User: What chemical problem does this site on a GntR family transcriptional regulator from Chloroflexota pose for a minibinder?

Reply: The surface mixes greasy side chains with polar and positively charged ones, so a binder must cover nonpolar atoms without stranding groups that need water or a partner. Every structure and binding effect discussed here comes from computation, not experiment.

User: The target sequence, possibly just one domain, is: MRGRSMEAEFDPNQPIYLQIMQRLCSQILRGDYAPGDKLPSLVDAGLQFNVNHNTIARVYMELARQRIVEAKRGEGTFVTEDRSVLEALHHSMRDSLMENIFTEMDRLGYSTEEMNASFQEYIRRKSQTANLPKENHS

The starting binder, our first parent, is: GPPGPPPPFAGFFSEEDQEFMQEIAKKVEEAESLEDLKEIAEEVKEHFKDIDLVAFAVVAFLKDNASPPQRRKWAALYDLL

Predicted structure:
């Protein structure tokens, strides 16, 4: 299968299984896997992420421990239908990102007021870019 | 008593599964080589009939309940599934 695109490369400074878990959670939260959907098999996910299926098993077991997914013996692993779990996951991931931004900007000497203004300006620019027609490659 | 498997797998295991888990725990304690562990890995995969999350969950559970000196062998068994 020459030319088949593989999943994005991993950051070598972080454990691969954590990165896979974060990508799966993002896919679930943005709807690539809806509540009740079946996740890929251990083997298929291993191929998709270019890792051994035992790494995928570690990821799926941790997601199951957090009740983000449900394992059904002999049937596969499924995204939870519990909206409160998915909302809590969404808030947790958002809050972690916000804490990282705050910590780094604080280290650069930004005041809270400056952080707020900077973020609003950044969002304004991104909204203008997102609304522009994309250029065609001819 | 032996604790059940970690959630959400609680209630998945028959008496036959529990007897198998006890047998495998003894075999891992007695294992002295990688070849011993490879044979045990094949037995686990045959019992649970394929590469299933349940097989990995069983091995992980038994590892967490093993004495600290034995846990390295269980980790190796996990990687052989």

What happens with p.Asp17Val, p.Tyr78Pro and p.Leu81Pro in the binder?

Reply: Predicted affinity decreases sharply, and the mutant has no reliable placement. In the parent, Asp17 forms a salt bridge with target Arg73, Tyr78 hydrogen-bonds to the backbone of target Asn54 and Arg58, and Leu81's backbone bonds to target His53. Valine removes the charge, and proline may disrupt helix 4.

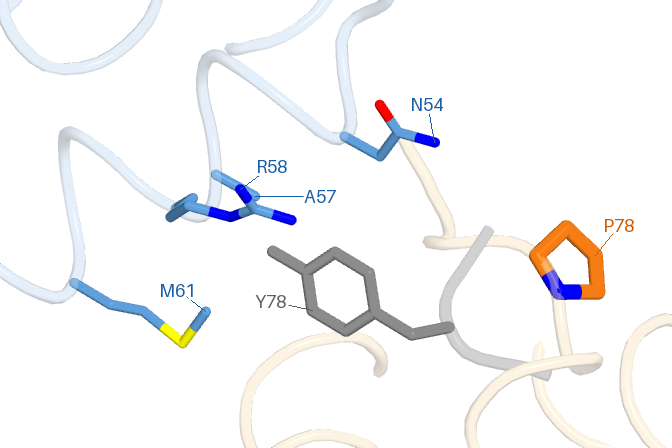
The p.Tyr78Pro change, overlaid on the parent's pose near target Asn54, Arg58 and Met61, with the old side chain gray, the new one orange and target residues blue. Each close-up shows one of several predicted models, with close polar atoms joined by dashes; the discussion ignores those that don't recur across predictions.

User: What about p.Phe48Gln alone?

Reply: Computed binding goes down steeply. Phe48, in helix 2, lies against target Arg73, and without it no dependable complex emerges. An aromatic face suits arginine's flat, charged group in a way that glutamine probably cannot match.

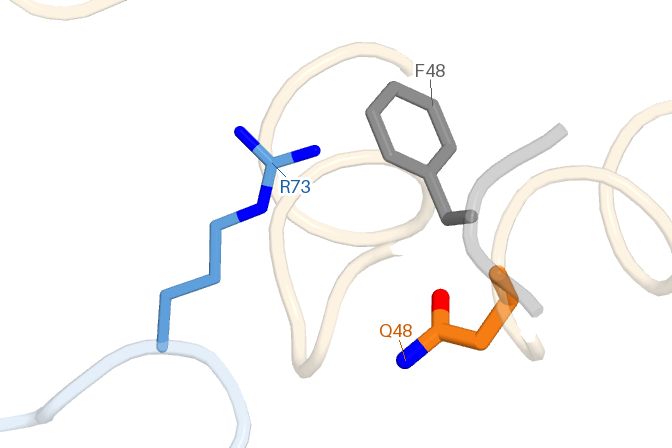
The p.Phe48Gln change on the parent's pose, beside target Arg73.

User: And p.Asp52Phe?

Reply: It is predicted to be strongly deleterious, leaving the pose uncertain. The loop residue Asp52 only grazes target Leu42 and Gly74, so its contacts explain little. A bulky ring may crowd this turn.

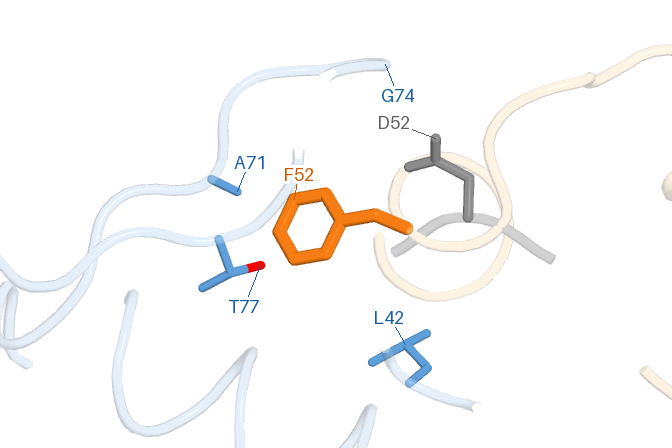
The p.Asp52Phe change on the parent's pose, near target Leu42 and Gly74.

User: How do p.Leu53Gln, p.Ala60Glu and p.Leu81Ile fare?

Reply: Predicted affinity decreases greatly, with no trustworthy pose. On helix 3, binder Leu53 nestles among target Leu42, Ala57, Tyr60 and Met61, while binder Ala60 meets Met61. Polar groups on that greasy patch seem a likelier cause than the conservative terminal change.

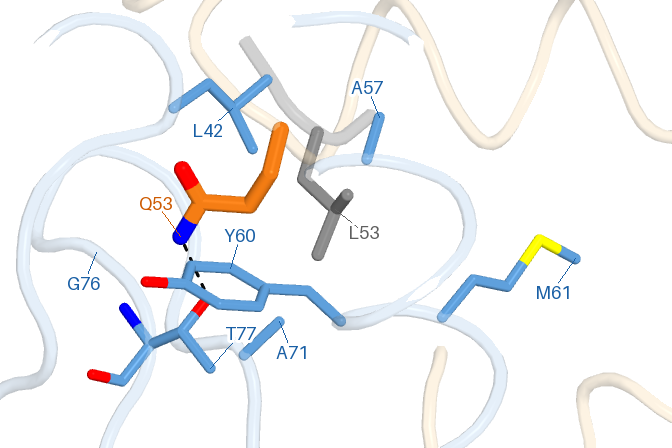
The p.Leu53Gln change among target Leu42, Ala57, Tyr60 and Met61.

User: What follows from p.Phe12Leu, p.Glu19Lys and p.Tyr78Met?

Reply: Computed binding goes down. Binder residue 12 trades its backbone hydrogen bond and packing with target Arg73 for contact with Ala71, and residue 19 stays off the interface. Met78 only brushes target Asn54 and Met61, where tyrosine sat snugly. Binder Phe9 newly reaches target Ala64, apparently without compensating.

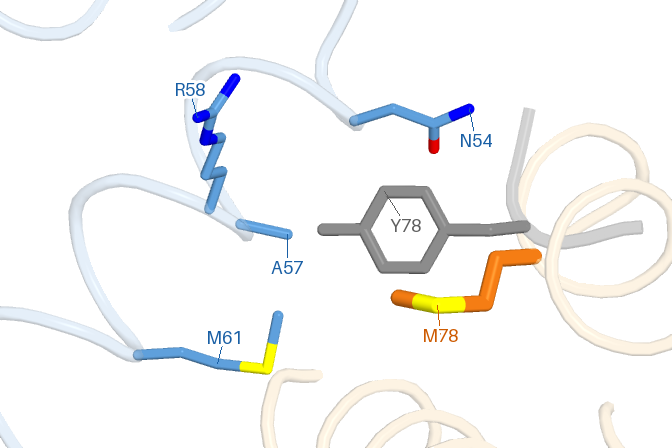
The p.Tyr78Met change near target Asn54, Arg58 and Met61.

User: Consider p.Asp17Asn, p.Leu53Ile and p.Ala57Trp.

Reply: The combination is predicted to be highly deleterious and yields no credible complex. Asparagine cannot keep the salt bridge to target Arg73, and isoleucine reshapes the hydrophobic contact. Tryptophan may not fit where binder Ala57, in helix 3, skims target Met61.

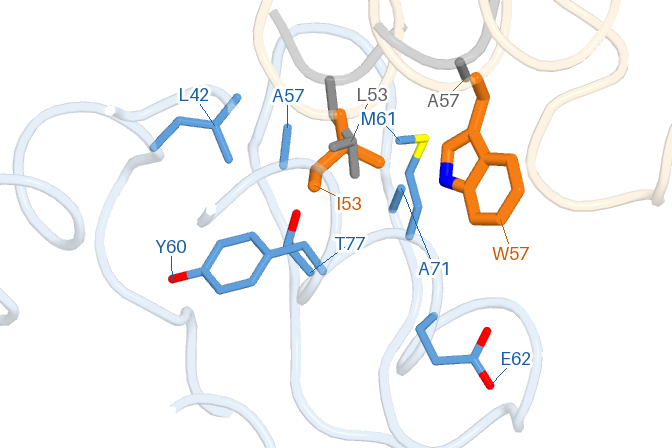
The p.Leu53Ile and p.Ala57Trp changes on the parent's pose, near target Leu42, Tyr60 and Met61.

User: What about p.His47Tyr, p.Ile51Gly and p.Tyr78Phe?

Reply: Predicted affinity increases, making this mutant the parent. Binder Tyr47 lightly touches target Arg73, which histidine did not steadily reach. Gly51 gives up isoleucine's contact with target His53 and grazes Leu42. Phe78 rests against target Arg58 and Met61 without tyrosine's hydrogen bonds. The hydroxyl thus looks dispensable, though no single change can take the credit.

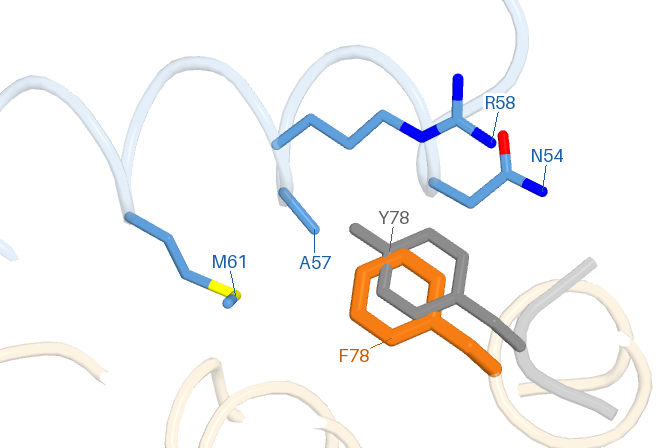
The p.Tyr78Phe change beside target Asn54, Arg58 and Met61.

User: And p.Pro7Ser, p.Asp17Asn and p.Phe78Leu?

Reply: Computed binding goes down a long way, and the placement becomes unreliable. Binder Pro7 has no lasting target contact, so suspicion falls on losing the charge facing target Arg73 and the ring covering Arg58 and Met61.

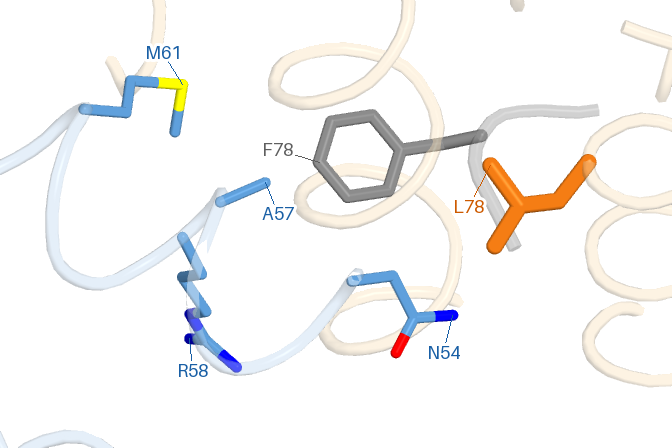
The p.Phe78Leu change near target Arg58 and Met61.

User: What do p.Gly51Phe, p.Phe56Trp and p.Asp79Glu do?

Reply: They are predicted to be severely deleterious, with no convincing pose. Binder Phe56, in helix 3, fits against target Leu42, His53, Asn54 and Ala57, and Gly51 lies near Leu42, so enlarging both may overfill the space. Glutamate could also misalign binder Asp79's salt bridge with target Arg58.

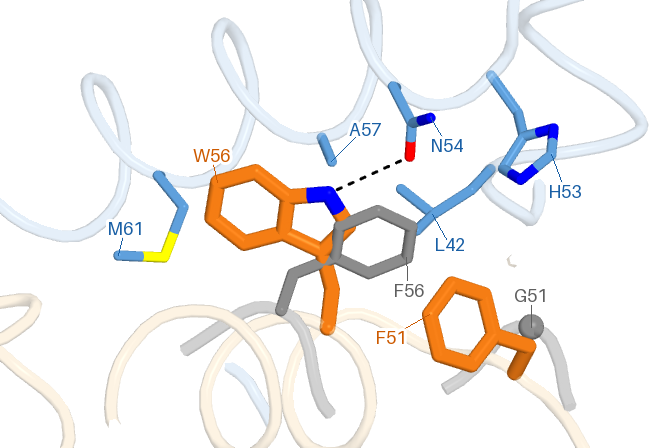
The p.Phe56Trp and p.Gly51Phe changes near target Leu42, His53 and Asn54.

User: How about p.Phe12Asp, p.Asp79His and p.Leu81Thr?

Reply: Predicted affinity decreases markedly, and the complex is poorly defined. In this parent, Phe12 no longer holds a steady contact and Leu81 scarcely reaches target His53. The clearest chemical cost is removing the acid that pairs with target Arg58.

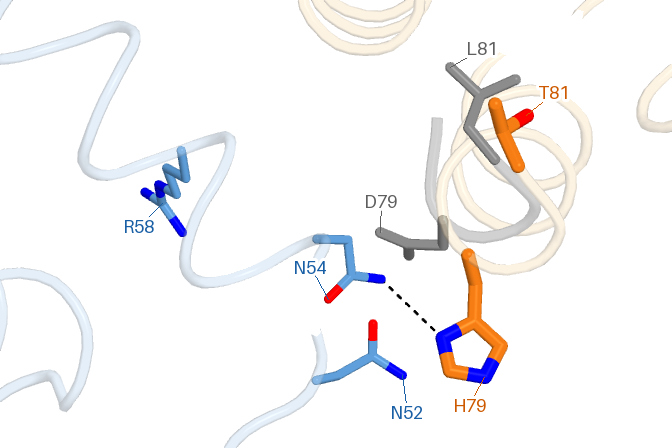
The p.Asp79His and p.Leu81Thr changes near target Asn52, Asn54 and Arg58.

User: What comes of p.Gly4Ser, p.Pro6Tyr and p.Pro7Phe?

Reply: They are predicted to be neutral, so the parent stays. In the binder's N-terminal loop, Tyr6 gains contact with target Arg65, while residues 4 and 7 remain unengaged. Binder Asp79 loses its backbone hydrogen bond to target Asn54, perhaps offsetting the gain.

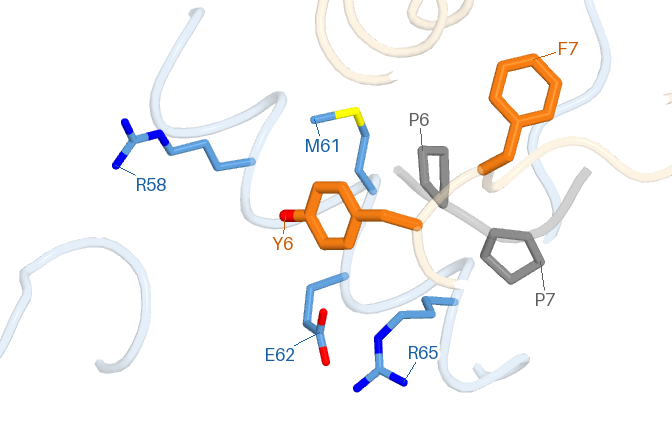
The p.Pro6Tyr and p.Pro7Phe changes near target Met61 and Arg65, with the parent overlaid on the new pose.

User: And p.Phe12Lys, p.Asp17Glu and p.Leu53Met?

Reply: Computed binding goes down heavily. Binder Lys12 gains a backbone hydrogen bond to target Arg73, and Glu17 keeps the salt bridge, but Phe48 loses that arginine. Met53 exchanges target Ala57 for Ala71, and Asp79's backbone bond to target Asn54 disappears. Lysine's charge may be unwelcome beside arginine, or methionine may fit less well.

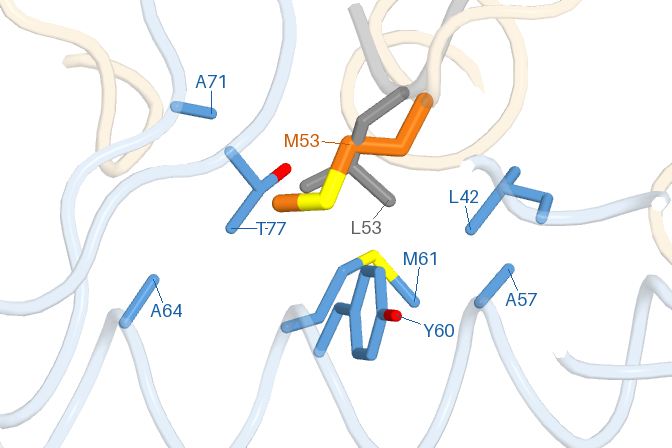
The p.Leu53Met change among target Leu42, Tyr60, Met61 and Ala71.

User: What does p.Phe48Ile do by itself?

Reply: Predicted affinity decreases drastically, with no secure pose. Isoleucine is hydrophobic but lacks the flat face that Phe48 offers target Arg73. Taken with the glutamine result, this suggests that shape and aromatic character matter here.

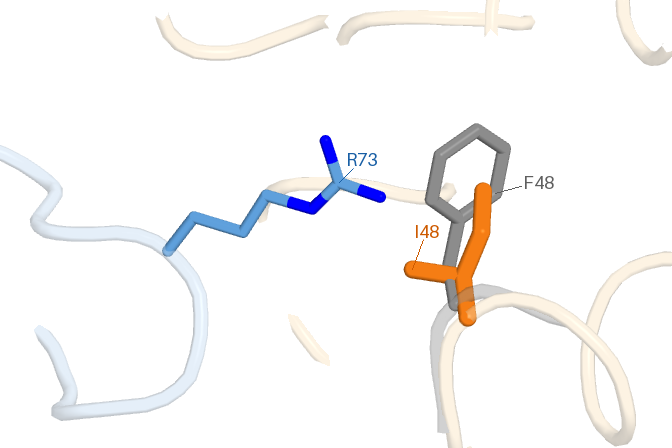
The p.Phe48Ile change on the parent's pose, beside target Arg73.

User: And p.Phe12Gln by itself?

Reply: It is predicted to be beneficial and is carried forward. Where phenylalanine had no steady partner, binder Gln12 hydrogen-bonds to the backbone of target Ala71 and Arg73. It also lies along Arg73 and bonds to it through its own backbone. A neutral amide seems well suited to this exposed strand edge, outweighing the loss of Asp79's backbone bond to target Asn54.

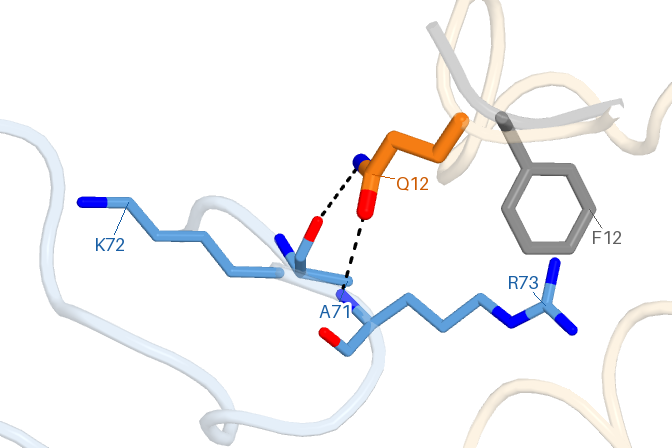
The p.Phe12Gln change beside target Ala71, Lys72 and Arg73.

User: What happens with p.Phe48Trp, p.Leu53Phe and p.Phe56Asn?

Reply: Computed binding goes down substantially. Binder Trp48 hardly meets target Arg73. Phe53 extends to target Ala71 and Thr77, but Asn56, while hydrogen-bonding to target Asn54, abandons Leu42, His53 and Met61. Binder Asp52 and Asp79 lose hydrogen bonds to target Gly74 and Asn54, respectively. Scattered gains elsewhere apparently cannot replace the original fit.

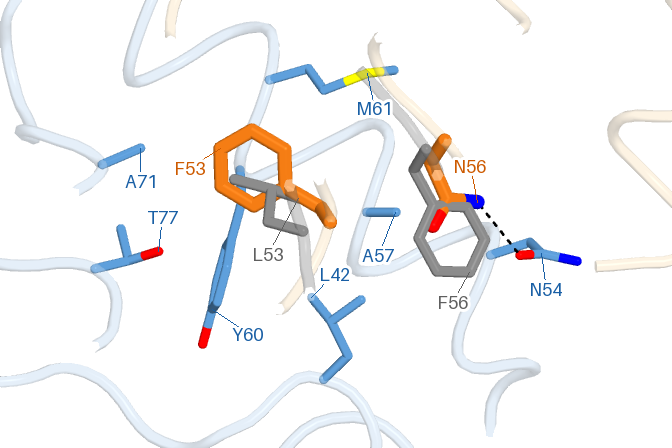
The p.Leu53Phe and p.Phe56Asn changes near target Leu42, Asn54, Tyr60 and Met61.

User: What about p.Phe48Tyr, p.Leu53Ala and p.Ala57Leu?

Reply: This set is predicted to be very deleterious, and its placement is doubtful. Alanine probably leaves a hollow over target Leu42 and Tyr60, while leucine adds bulk near target Met61. Tyrosine keeps a ring for target Arg73, but its own effect cannot be separated out.

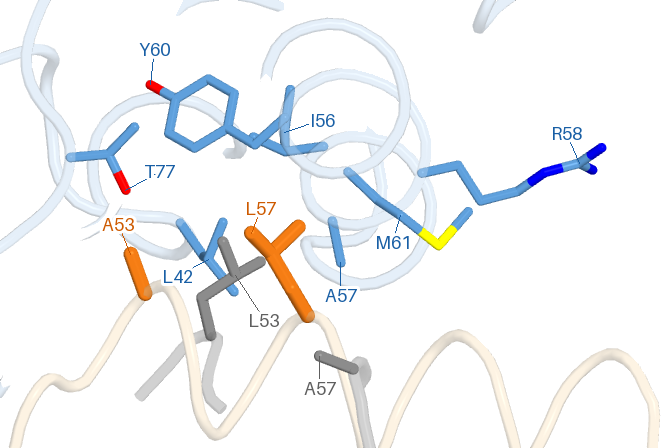
The p.Leu53Ala and p.Ala57Leu changes near target Leu42, Tyr60 and Met61.

User: How do p.Pro8Met, p.Phe9Tyr and p.Ser14Asp fare?

Reply: Predicted affinity increases, and this mutant becomes the parent. Binder Pro8 only skimmed target Ala64 and Ala71, whereas Met8 settles against Met61 and Ala64. Tyr9 retains phenylalanine's contacts with target Ala71 and Arg73, and residue 14 makes no steady contact either way. Methionine's nonpolar reach is a plausible contributor, though it is not isolated.

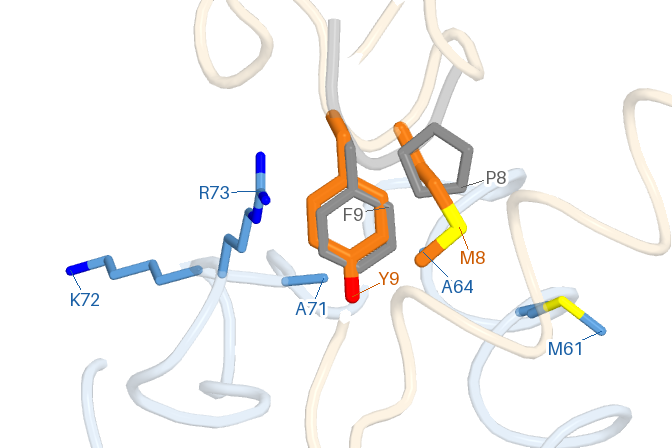
The p.Phe9Tyr and p.Pro8Met changes near target Met61, Ala64, Ala71 and Arg73.

User: And p.Ala57Arg?

Reply: Computed binding goes down sharply. Arginine makes fuller contact with target Met61 than alanine did, but binder Met8 loses target Met61 and Ala64, and Tyr9 loses Ala71. The long side chain seems to displace the binder's own N-terminal loop.

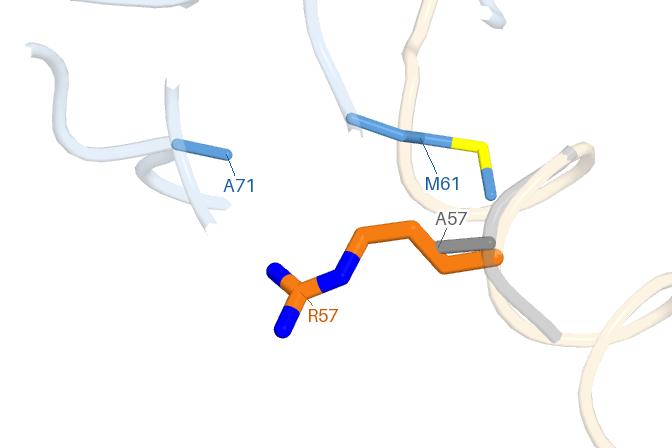
The p.Ala57Arg change near target Met61 and Ala71.

User: What about p.Phe48Leu, p.Ala57Met and p.Ala60Arg?

Reply: Predicted affinity decreases greatly, and the pose shifts. Binder Leu48 lets go of target Arg73, which Asp52 now touches. Met57 reaches target Met61 and Ala71, and Arg60 stays against Met61. Binder Met8 loses Met61 and Ala64, while Tyr9 moves from target Ala71 toward Ala64 and Arg65, again suggesting crowding.

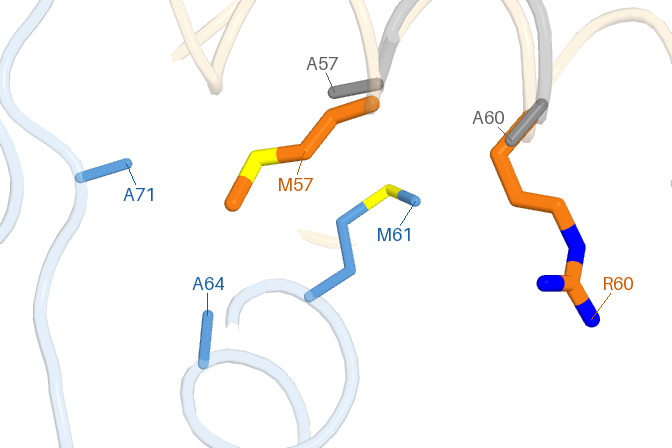
The p.Ala57Met and p.Ala60Arg changes near target Met61, Ala64 and Ala71.

User: Which design comes out best overall?

Reply: It carries p.Pro8Met, p.Phe9Tyr, p.Phe12Gln, p.Ser14Asp, p.His47Tyr, p.Ile51Gly and p.Tyr78Phe. Its predicted affinity is far above the starting binder's, and its interface is confidently modelled. The sequence is: GPPGPPPMYAGQFDEEDQEFMQEIAKKVEEAESLEDLKEIAEEVKEYFKDGDLVAFAVVAFLKDNASPPQRRKWAALFDLL

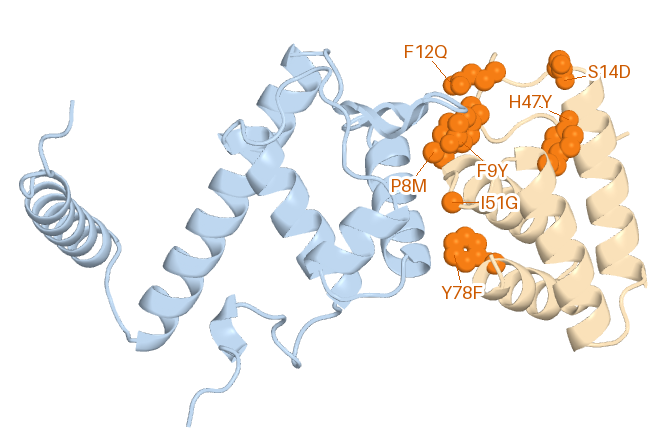
The whole final complex, with the target pale blue, the binder pale orange and side chains that differ from the start as orange spheres.

User: So what does this target want from a binder?

Reply: The predictions favor surrounding target Arg73 with complementary binder groups: the ring of Phe48, the charge of Asp17, the amide of Gln12, and packing from Tyr9 and Val54. Single changes support Phe48 and Gln12, along with Asp52, which hydrogen-bonds to the backbone of target Gly74.

Across target Leu42, Ala57, Tyr60, Met61 and Ala64, they favor well-fitted nonpolar side chains: binder Leu53, Phe56 and Met8, with small alanines at binder positions 57 and 60. Near target Asn54 and Arg58, they favor an aromatic at binder position 78 and aspartate at 79. Most of these preferences rest on combined changes and are less certain.

They disfavor replacing Phe48, adding bulk at binder positions 52 or 57, putting polar groups on the greasy patch, and removing the acids that face the target's arginines.